# An antibody Fv against a BolA family transcriptional regulator

The starting design was an antibody Fv of 225 residues, set against the N-terminal helix of a BolA family transcriptional regulator from Bdellovibrionales. All structures and outcomes described here were computed, and none was measured.

Target sequence: MTARELRIREIIEGSLHPTLLEIENESHMHSGPGSETHFKVLVVAPAFEGKSRIDRQRMVNDLLKNEMQTGLHALTQRALTPQEFENQKDALNFISPECRGGSKR

Starting design: VH: QITLKESGPTLVKPTQTLTLTCTVSGFSLTSYAVHWIRQPPGKALEWLGVILRRGFVDYNAAFMSRLTITKDNSKNQVVLTMNNMDPVDTATYYCARTEFLTFYFTYWGQGTLVTVSS VL: DIQMTQSPSSLSASVGDRVTITCKASQDISNELAWYQQKPGKAPKLLIYDASTRHTGVPDRFSGSGYGTDFTFTISSLQPEDIATYFCQQHSDAPFTFGQGTKLEIK

Folding the sequences together gives this model.
Amino acid sequence: MTARELRIREIIEGSLHPTLLEIENESHMHSGPGSETHFKVLVVAPAFEGKSRIDRQRMVNDLLKNEMQTGLHALTQRALTPQEFENQKDALNFISPECRGGSKR
Amino acid sequence: QITLKESGPTLVKPTQTLTLTCTVSGFSLTSYAVHWIRQPPGKALEWLGVILRRGFVDYNAAFMSRLTITKDNSKNQVVLTMNNMDPVDTATYYCARTEFLTFYFTYWGQGTLVTVSS
Amino acid sequence: DIQMTQSPSSLSASVGDRVTITCKASQDISNELAWYQQKPGKAPKLLIYDASTRHTGVPDRFSGSGYGTDFTFTISSLQPEDIATYFCQQHSDAPFTFGQGTKLEIK
Repeated sequence: MTARELRIREIIEGSLHPTLLEIENESHMHSGPGSETHFKVLVVAPAFEGKSRIDRQRMVNDLLKNEMQTGLHALTQRALTPQEFENQKDALNFISPECRGGSKR
Repeated sequence: QITLKESGPTLVKPTQTLTLTCTVSGFSLTSYAVHWIRQPPGKALEWLGVILRRGFVDYNAAFMSRLTITKDNSKNQVVLTMNNMDPVDTATYYCARTEFLTFYFTYWGQGTLVTVSS
Repeated sequence: DIQMTQSPSSLSASVGDRVTITCKASQDISNELAWYQQKPGKAPKLLIYDASTRHTGVPDRFSGSGYGTDFTFTISSLQPEDIATYFCQQHSDAPFTFGQGTKLEIK
């Protein structure tokens, strides 16, 4: 697991207190030298209740602003409330559960 | 006066399970990650894993199948459990703390030597 | 895993000498490299992080440089208390990996 992935987890968990956080490093799927450049995140948090999809994306982007300024080139995100996740979980196949060392929270 | 101190057995037989406790003072485990690192005699340090402030754990894949890191925030304790010990696991074991969002080790425990032999 | 190759493995120098130790990463780690000092029977002590930033309280005679894969650690004027083993460590990817060390002795 890269240092950026660990930082993303510390930042999101500390600020949004998610009920579920899944992070996938997609950097190996792109040409170029970086191993920490392309990430997918699924964030399920009560903090998204009453927030539009655009506002949720802004909340996550604001938290990760320094990472984006220092080499995070692409961030794909899904930001859900716990109820939205429960309603969608059978159809949701966003991130592999095989994230290193982080399958239990 | 930030401190970390490792405690546990100093002698373990092959196949046995090692349990080490890192007791911390001067900071909260809810605010900082703690890492486990070992040093075989005369060899390079080896990173074993980290437990983040919210309880997420990342393990070195080389040890992942037999390694468990847990913590009790209220007791200021981080616990390393390593199954199926072998003589090659003889090392000084350290717990260490970083600054927030960093992965270079600012504070170290004194270390505890664990010898694995029959 | 990122391999850290450190050289030399041992070094003997006189008080006042300039000492240079190198560390090479098996892949690009940008500036994400730290240097430690370890004395016998003690835990490592952080000297430098981000390749060139001295940790608080570290004397000015200790410095670091490099970017990418090739890194250098320098003691500008060796003091008697600098007898120790010195390690590099990459802090780019877990598992965070260390060099084998350079044992520094005074002539």

Residues are numbered sequentially along each chain, not by an antibody scheme, and those of the binder are marked heavy or light.

Heavy CDR-H3 lay along the helix, with heavy F103 against target A3, L6 and R7, heavy L101 against target R7, E10 and I11, and heavy F100 against target E10. In CDR-H2, heavy L52 and R53 also met target E10, heavy R54 reached target E13 and H17, and heavy F56 and D58 covered target M1. CDR-L3 made backbone hydrogen bonds to the target's N-terminus and placed light F96 on target L6. Light E32 and D93 both sat near target E36.

Each design below carried one mutation and was compared with its parent, the best design up to that point.

## CDR-L3 at the target's N-terminus

Light D93S probably left the binder holding the target more tightly, according to the prediction. The aspartate had rested on target T2, with its negative charge close to that of target E36. Serine only grazed target M1, T2 and A3, so the gain plausibly came from relieving repulsion rather than from adding contact. The mutation was carried forward.

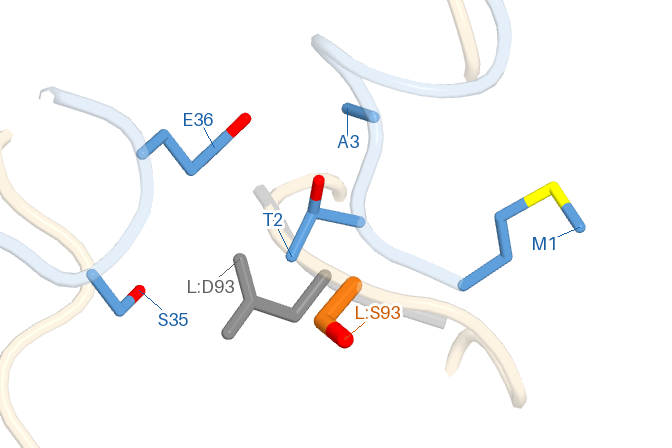
Light D93S near target M1, T2, A3 and E36, with the old side chain in gray, the new one in orange and target residues in blue. Dashes in these pictures mark polar contacts in a single prediction; the text goes by what most predictions agree on, which may be fewer bonds.

The binder with light S92Y was predicted to bind less avidly than the parent. Tyrosine kept the backbone hydrogen bond to target A3, but traded serine's hydrogen bond to target E36 for packing there and for hydrogen bonds to target S35. Light E32 also no longer sat close to target E36. These contacts looked favorable and did not explain the loss. Serine was retained.

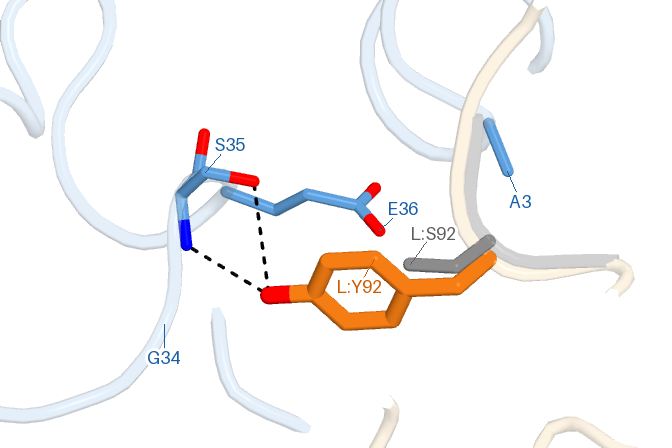
Light S92Y beside target A3, S35 and E36.

## The heavy-chain loops along the helix

Heavy F103E was flagged in the prediction as probably far looser than the parent. The phenyl ring had covered target A3, L6 and R7, and the variant could not be placed reliably. Although glutamate might in principle pair with an arginine, this patch offered mostly hydrocarbon, where burying a carboxylate would likely be costly.

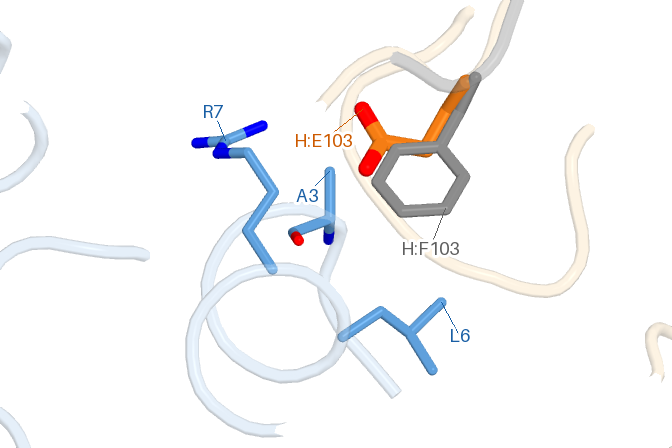
Heavy F103E laid onto the parent's pose, with target A3, L6 and R7.

After heavy R53Q, the modelled binder held the target much more loosely than the parent did. Arginine had gripped target E10 through a salt bridge, packing and hydrogen bonds, and no dependable pose emerged without it. Glutamine can donate hydrogen bonds but is shorter and neutral, which suggested that charge and reach mattered here.

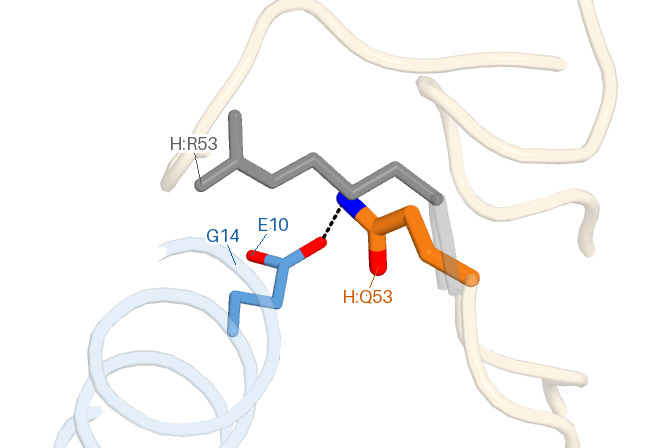
Heavy R53Q with target E10 and G14.

With heavy F56W, the binder was expected to bind less tightly. Phenylalanine had lain against target M1 and R9, and tryptophan kept both while extending to target L6. The wider contact brought no benefit, perhaps because the bulkier indole fitted the site less comfortably.

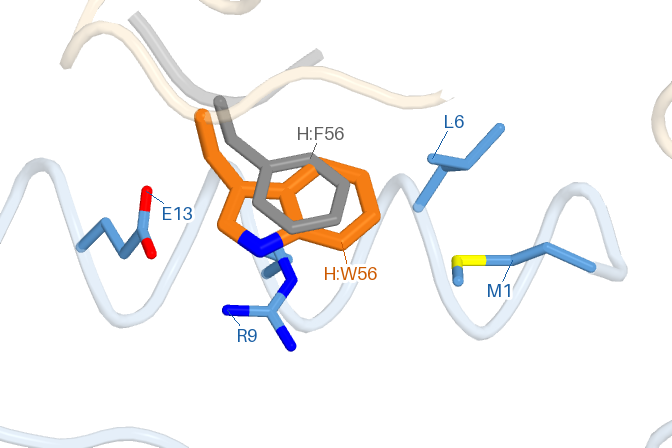
Heavy F56W among target M1, L6, R9 and E13.

Heavy L52F seemed to diminish the predicted affinity. Leucine had touched target R9 and E10, whereas phenylalanine touched target L6 and E10. The neighboring heavy R53 also lost the hydrogen bond from its backbone to target E10, so the larger ring may have disturbed the seating of the loop.

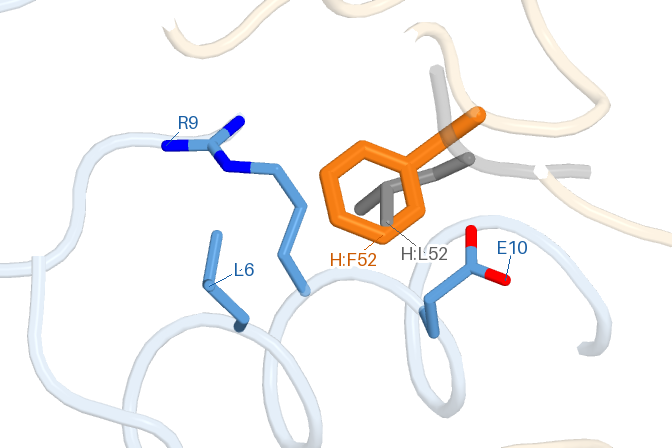
Heavy L52F against target L6, R9 and E10.

Heavy R54N probably left the binder far weaker in computed binding. Arginine had stretched across target E13 to hydrogen-bond with target H17. Asparagine packed and hydrogen-bonded at target E13 but no longer engaged H17. New packing of light S93 on target T2 and light A94 on target M1 did not compensate, which suggested that the long, positive side chain was valuable at this end of the helix.

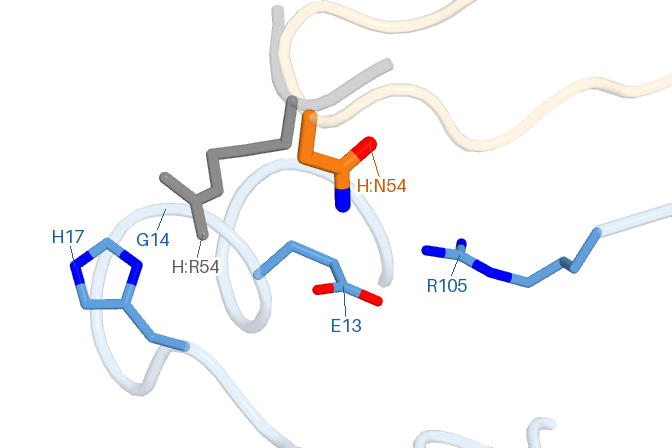
Heavy R54N near target E13, G14 and H17.

The binder with heavy F103I was expected to bind far less avidly than the parent. No trustworthy arrangement replaced the ring's contacts with target A3, L6 and R7. Isoleucine is nonpolar, yet like glutamate it brought a large loss, so the patch apparently called for the breadth and flatness of a ring as well as hydrophobicity.

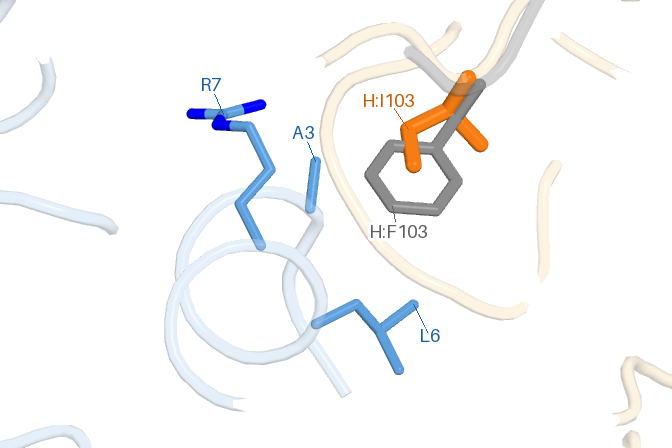
Heavy F103I superimposed on the parent's pose, beside target A3, L6 and R7.

The prediction marked heavy F56M as probably much looser than the parent. The ring's packing against target M1 and R9 gave way to an uncertain pose. Methionine cost more than tryptophan had, hinting that a rigid aromatic face served this position better than a flexible chain.

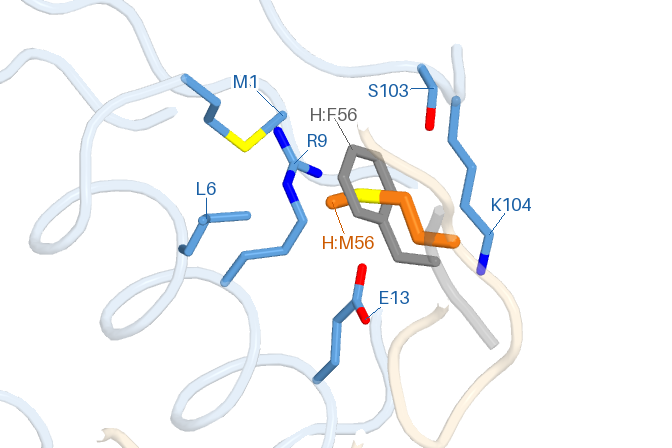
Heavy F56M with target M1, L6, R9 and S103.

After heavy L101W, the binder's computed hold on the target was far looser than the parent's. Leucine had nestled among target R7, E10 and I11, on adjacent turns of the helix. The variant had no well-defined placement, and the indole was plausibly too large for that niche.

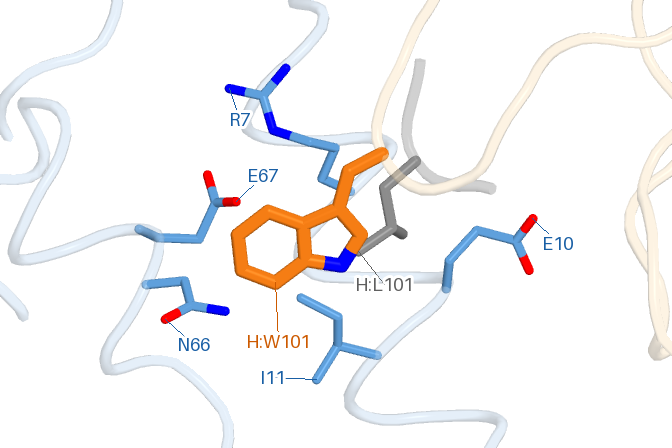
Heavy L101W laid onto the parent's pose, with target R7, E10 and I11.

With heavy F56Y, binding was expected to be less tight. Tyrosine met target M1 and R9 just as phenylalanine had, so the contacts did not account for the difference. One possibility was that the added hydroxyl shed water without finding a partner.

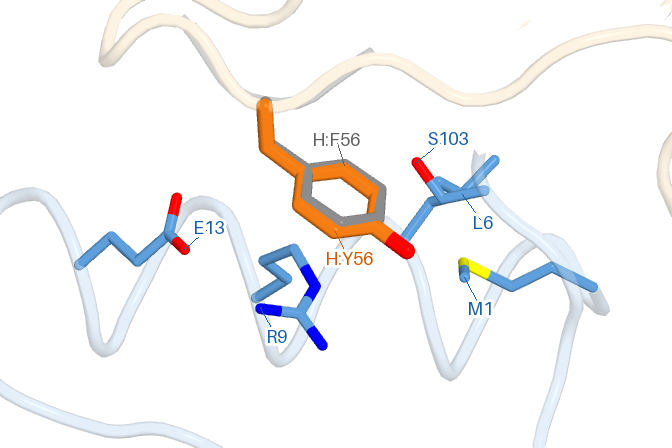
Heavy F56Y beside target M1, L6 and R9.

Heavy L52I seemed to diminish the predicted affinity sharply. Leucine had fitted against target R9 and E10, but its isomer yielded no reliable complex. Isoleucine branches next to the backbone, and together with the phenylalanine result this pointed to a position sensitive to exact shape.

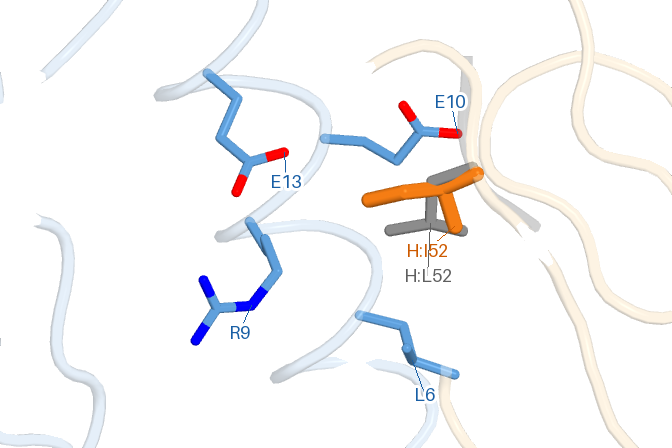
Heavy L52I near target L6, R9, E10 and E13.

Heavy A33H, in CDR-H1, probably left the modelled binder attached far less tightly. Alanine had only brushed target E10, and the histidine variant could not be positioned with any certainty. A light contact need not mean spare room: the imidazole may have crowded the heavy-chain residues already gathered around that glutamate. None of these heavy-chain mutations was kept, and the parent still carried only light D93S.

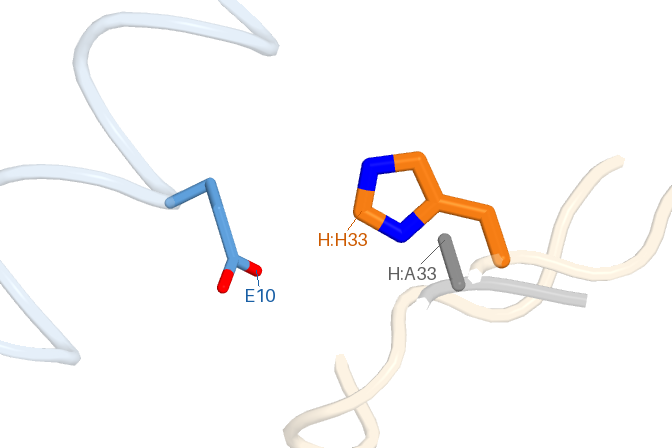
Heavy A33H next to target E10.

## The CDR3 loops of both chains

The binder with light S92R was predicted to bind less avidly than the parent. Arginine preserved the backbone hydrogen bond to target A3 and replaced serine's hydrogen bond to target E36 with a salt bridge. Exposed salt bridges often repay little of the cost of desolvating and ordering a long side chain. As tyrosine had also lost ground, the position appeared to prefer a small residue.

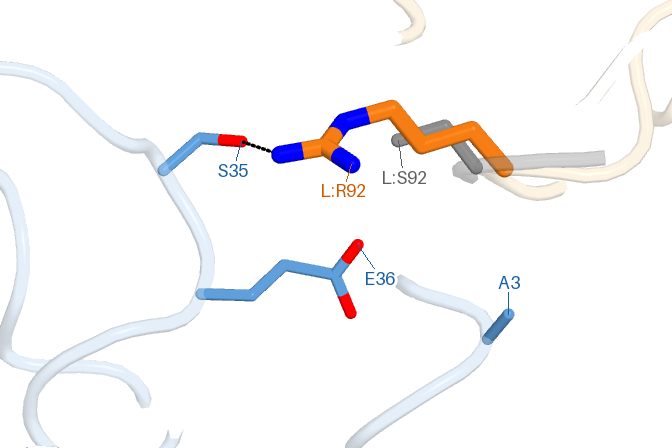
Light S92R with target A3, S35 and E36.

Heavy L101Y was flagged as probably far looser than the parent in predicted binding. Leucine's contacts with target R7, E10 and I11 had no counterpart that could be trusted, because the pose was unresolved. Like tryptophan, tyrosine brought a large, rigid ring to a site that had held a compact aliphatic group.

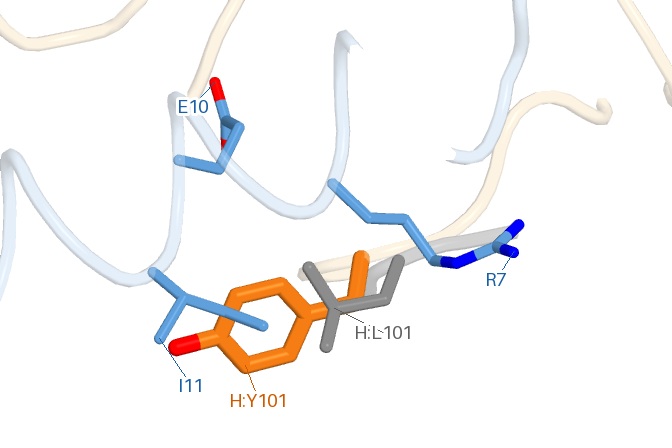
Heavy L101Y among target R7, E10 and I11.

After heavy L101F, the binder was computed to hold on much more loosely than the parent did. This design also lacked a dependable pose in place of leucine's fit at target R7, E10 and I11. Phenylalanine has no polar group, so size or shape became the likelier explanation for all three aromatic results.

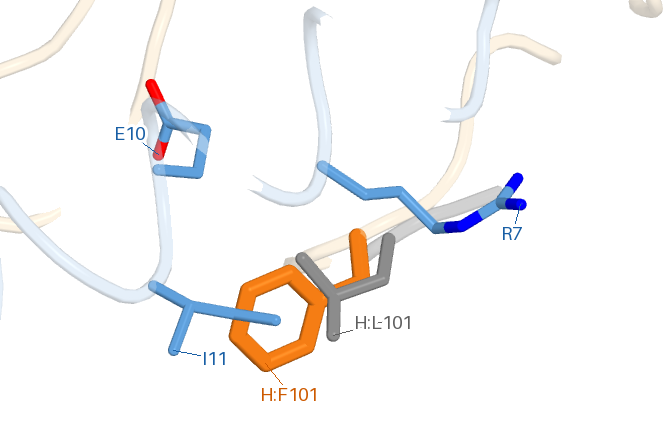
Heavy L101F against target R7, E10 and I11.

With light A94W, the binder was expected to bind far less tightly. Alanine had made a backbone-to-backbone hydrogen bond with target M1, while the variant found no convincing seat. Such bonds demand a close approach of the main chains, which a bulky indole could have obstructed. The parent passed through these CDR3 designs unchanged.

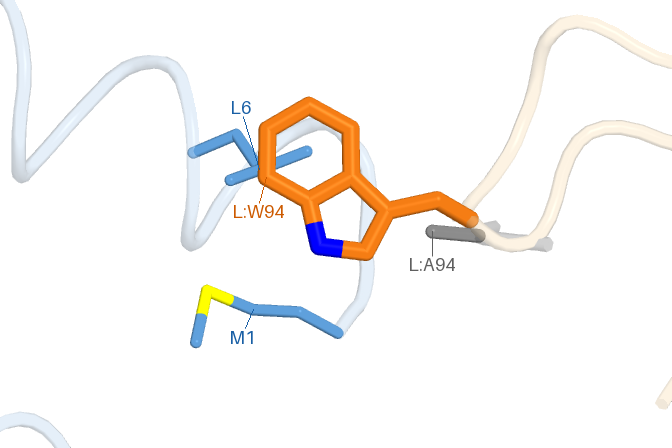
Light A94W overlaid on the parent's pose, with target M1 and L6.

## The flank of CDR-H2

Heavy D58H seemed to enhance the predicted affinity. Aspartate had leaned on target M1 and L6. Histidine kept target M1, gave up L6, and engaged the target's C-terminal tail by packing on G102 and hydrogen-bonding to S103. Light S93 gained a hydrogen bond to the backbone of target M1, while those from heavy R54 to target H17 and from light S92 to target E36 disappeared. The new contacts, perhaps helped by removal of a charge beside nonpolar residues, apparently outweighed these losses. The mutation was kept.

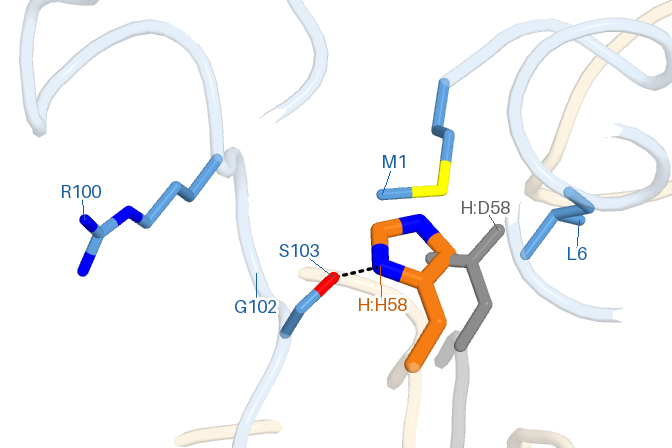
Heavy D58H with target M1, L6, G102 and S103.

## The interface as a whole

The best design combined light D93S with heavy D58H and was predicted to bind far better than the starting design, although its interface was modelled with only moderate confidence.

Final design: VH: QITLKESGPTLVKPTQTLTLTCTVSGFSLTSYAVHWIRQPPGKALEWLGVILRRGFVHYNAAFMSRLTITKDNSKNQVVLTMNNMDPVDTATYYCARTEFLTFYFTYWGQGTLVTVSS VL: DIQMTQSPSSLSASVGDRVTITCKASQDISNELAWYQQKPGKAPKLLIYDASTRHTGVPDRFSGSGYGTDFTFTISSLQPEDIATYFCQQHSSAPFTFGQGTKLEIK

Its footprint included the target's tail, where heavy V57 and Y59 formed backbone hydrogen bonds with target K104 and G102, respectively. Heavy framework residues M64 and L67 also bonded to target K104 through their backbones.

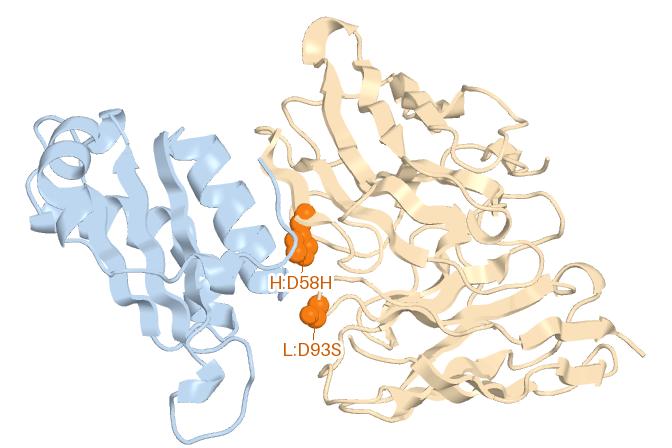
The final complex, with the target in pale blue, the binder in pale orange and the side chains of light S93 and heavy H58 as orange spheres.

Along the target helix, the predictions favored closely matched shapes: a phenyl ring at heavy 103 over target A3, L6 and R7, leucines at heavy 52 and 101 beside target E10, and an unsubstituted phenyl ring at heavy 56 against target M1 and R9. They favored long, positive side chains near the helix's glutamates, with heavy R53 paired to target E10 and heavy R54 spanning target E13 to H17.

Around the target's termini, they favored histidine over aspartate at heavy 58 and small, neutral residues at light 92 to 94, where the backbone supplied much of the recognition. They argued against an acid at light 93 near target E36, aromatic rings at heavy 101, bulk at heavy 33 or light 92 and 94, and even the seemingly mild change to isoleucine at heavy 52 or 103. An added hydrogen bond or salt bridge did not by itself improve predicted binding, and the fit of each side chain appeared to matter more.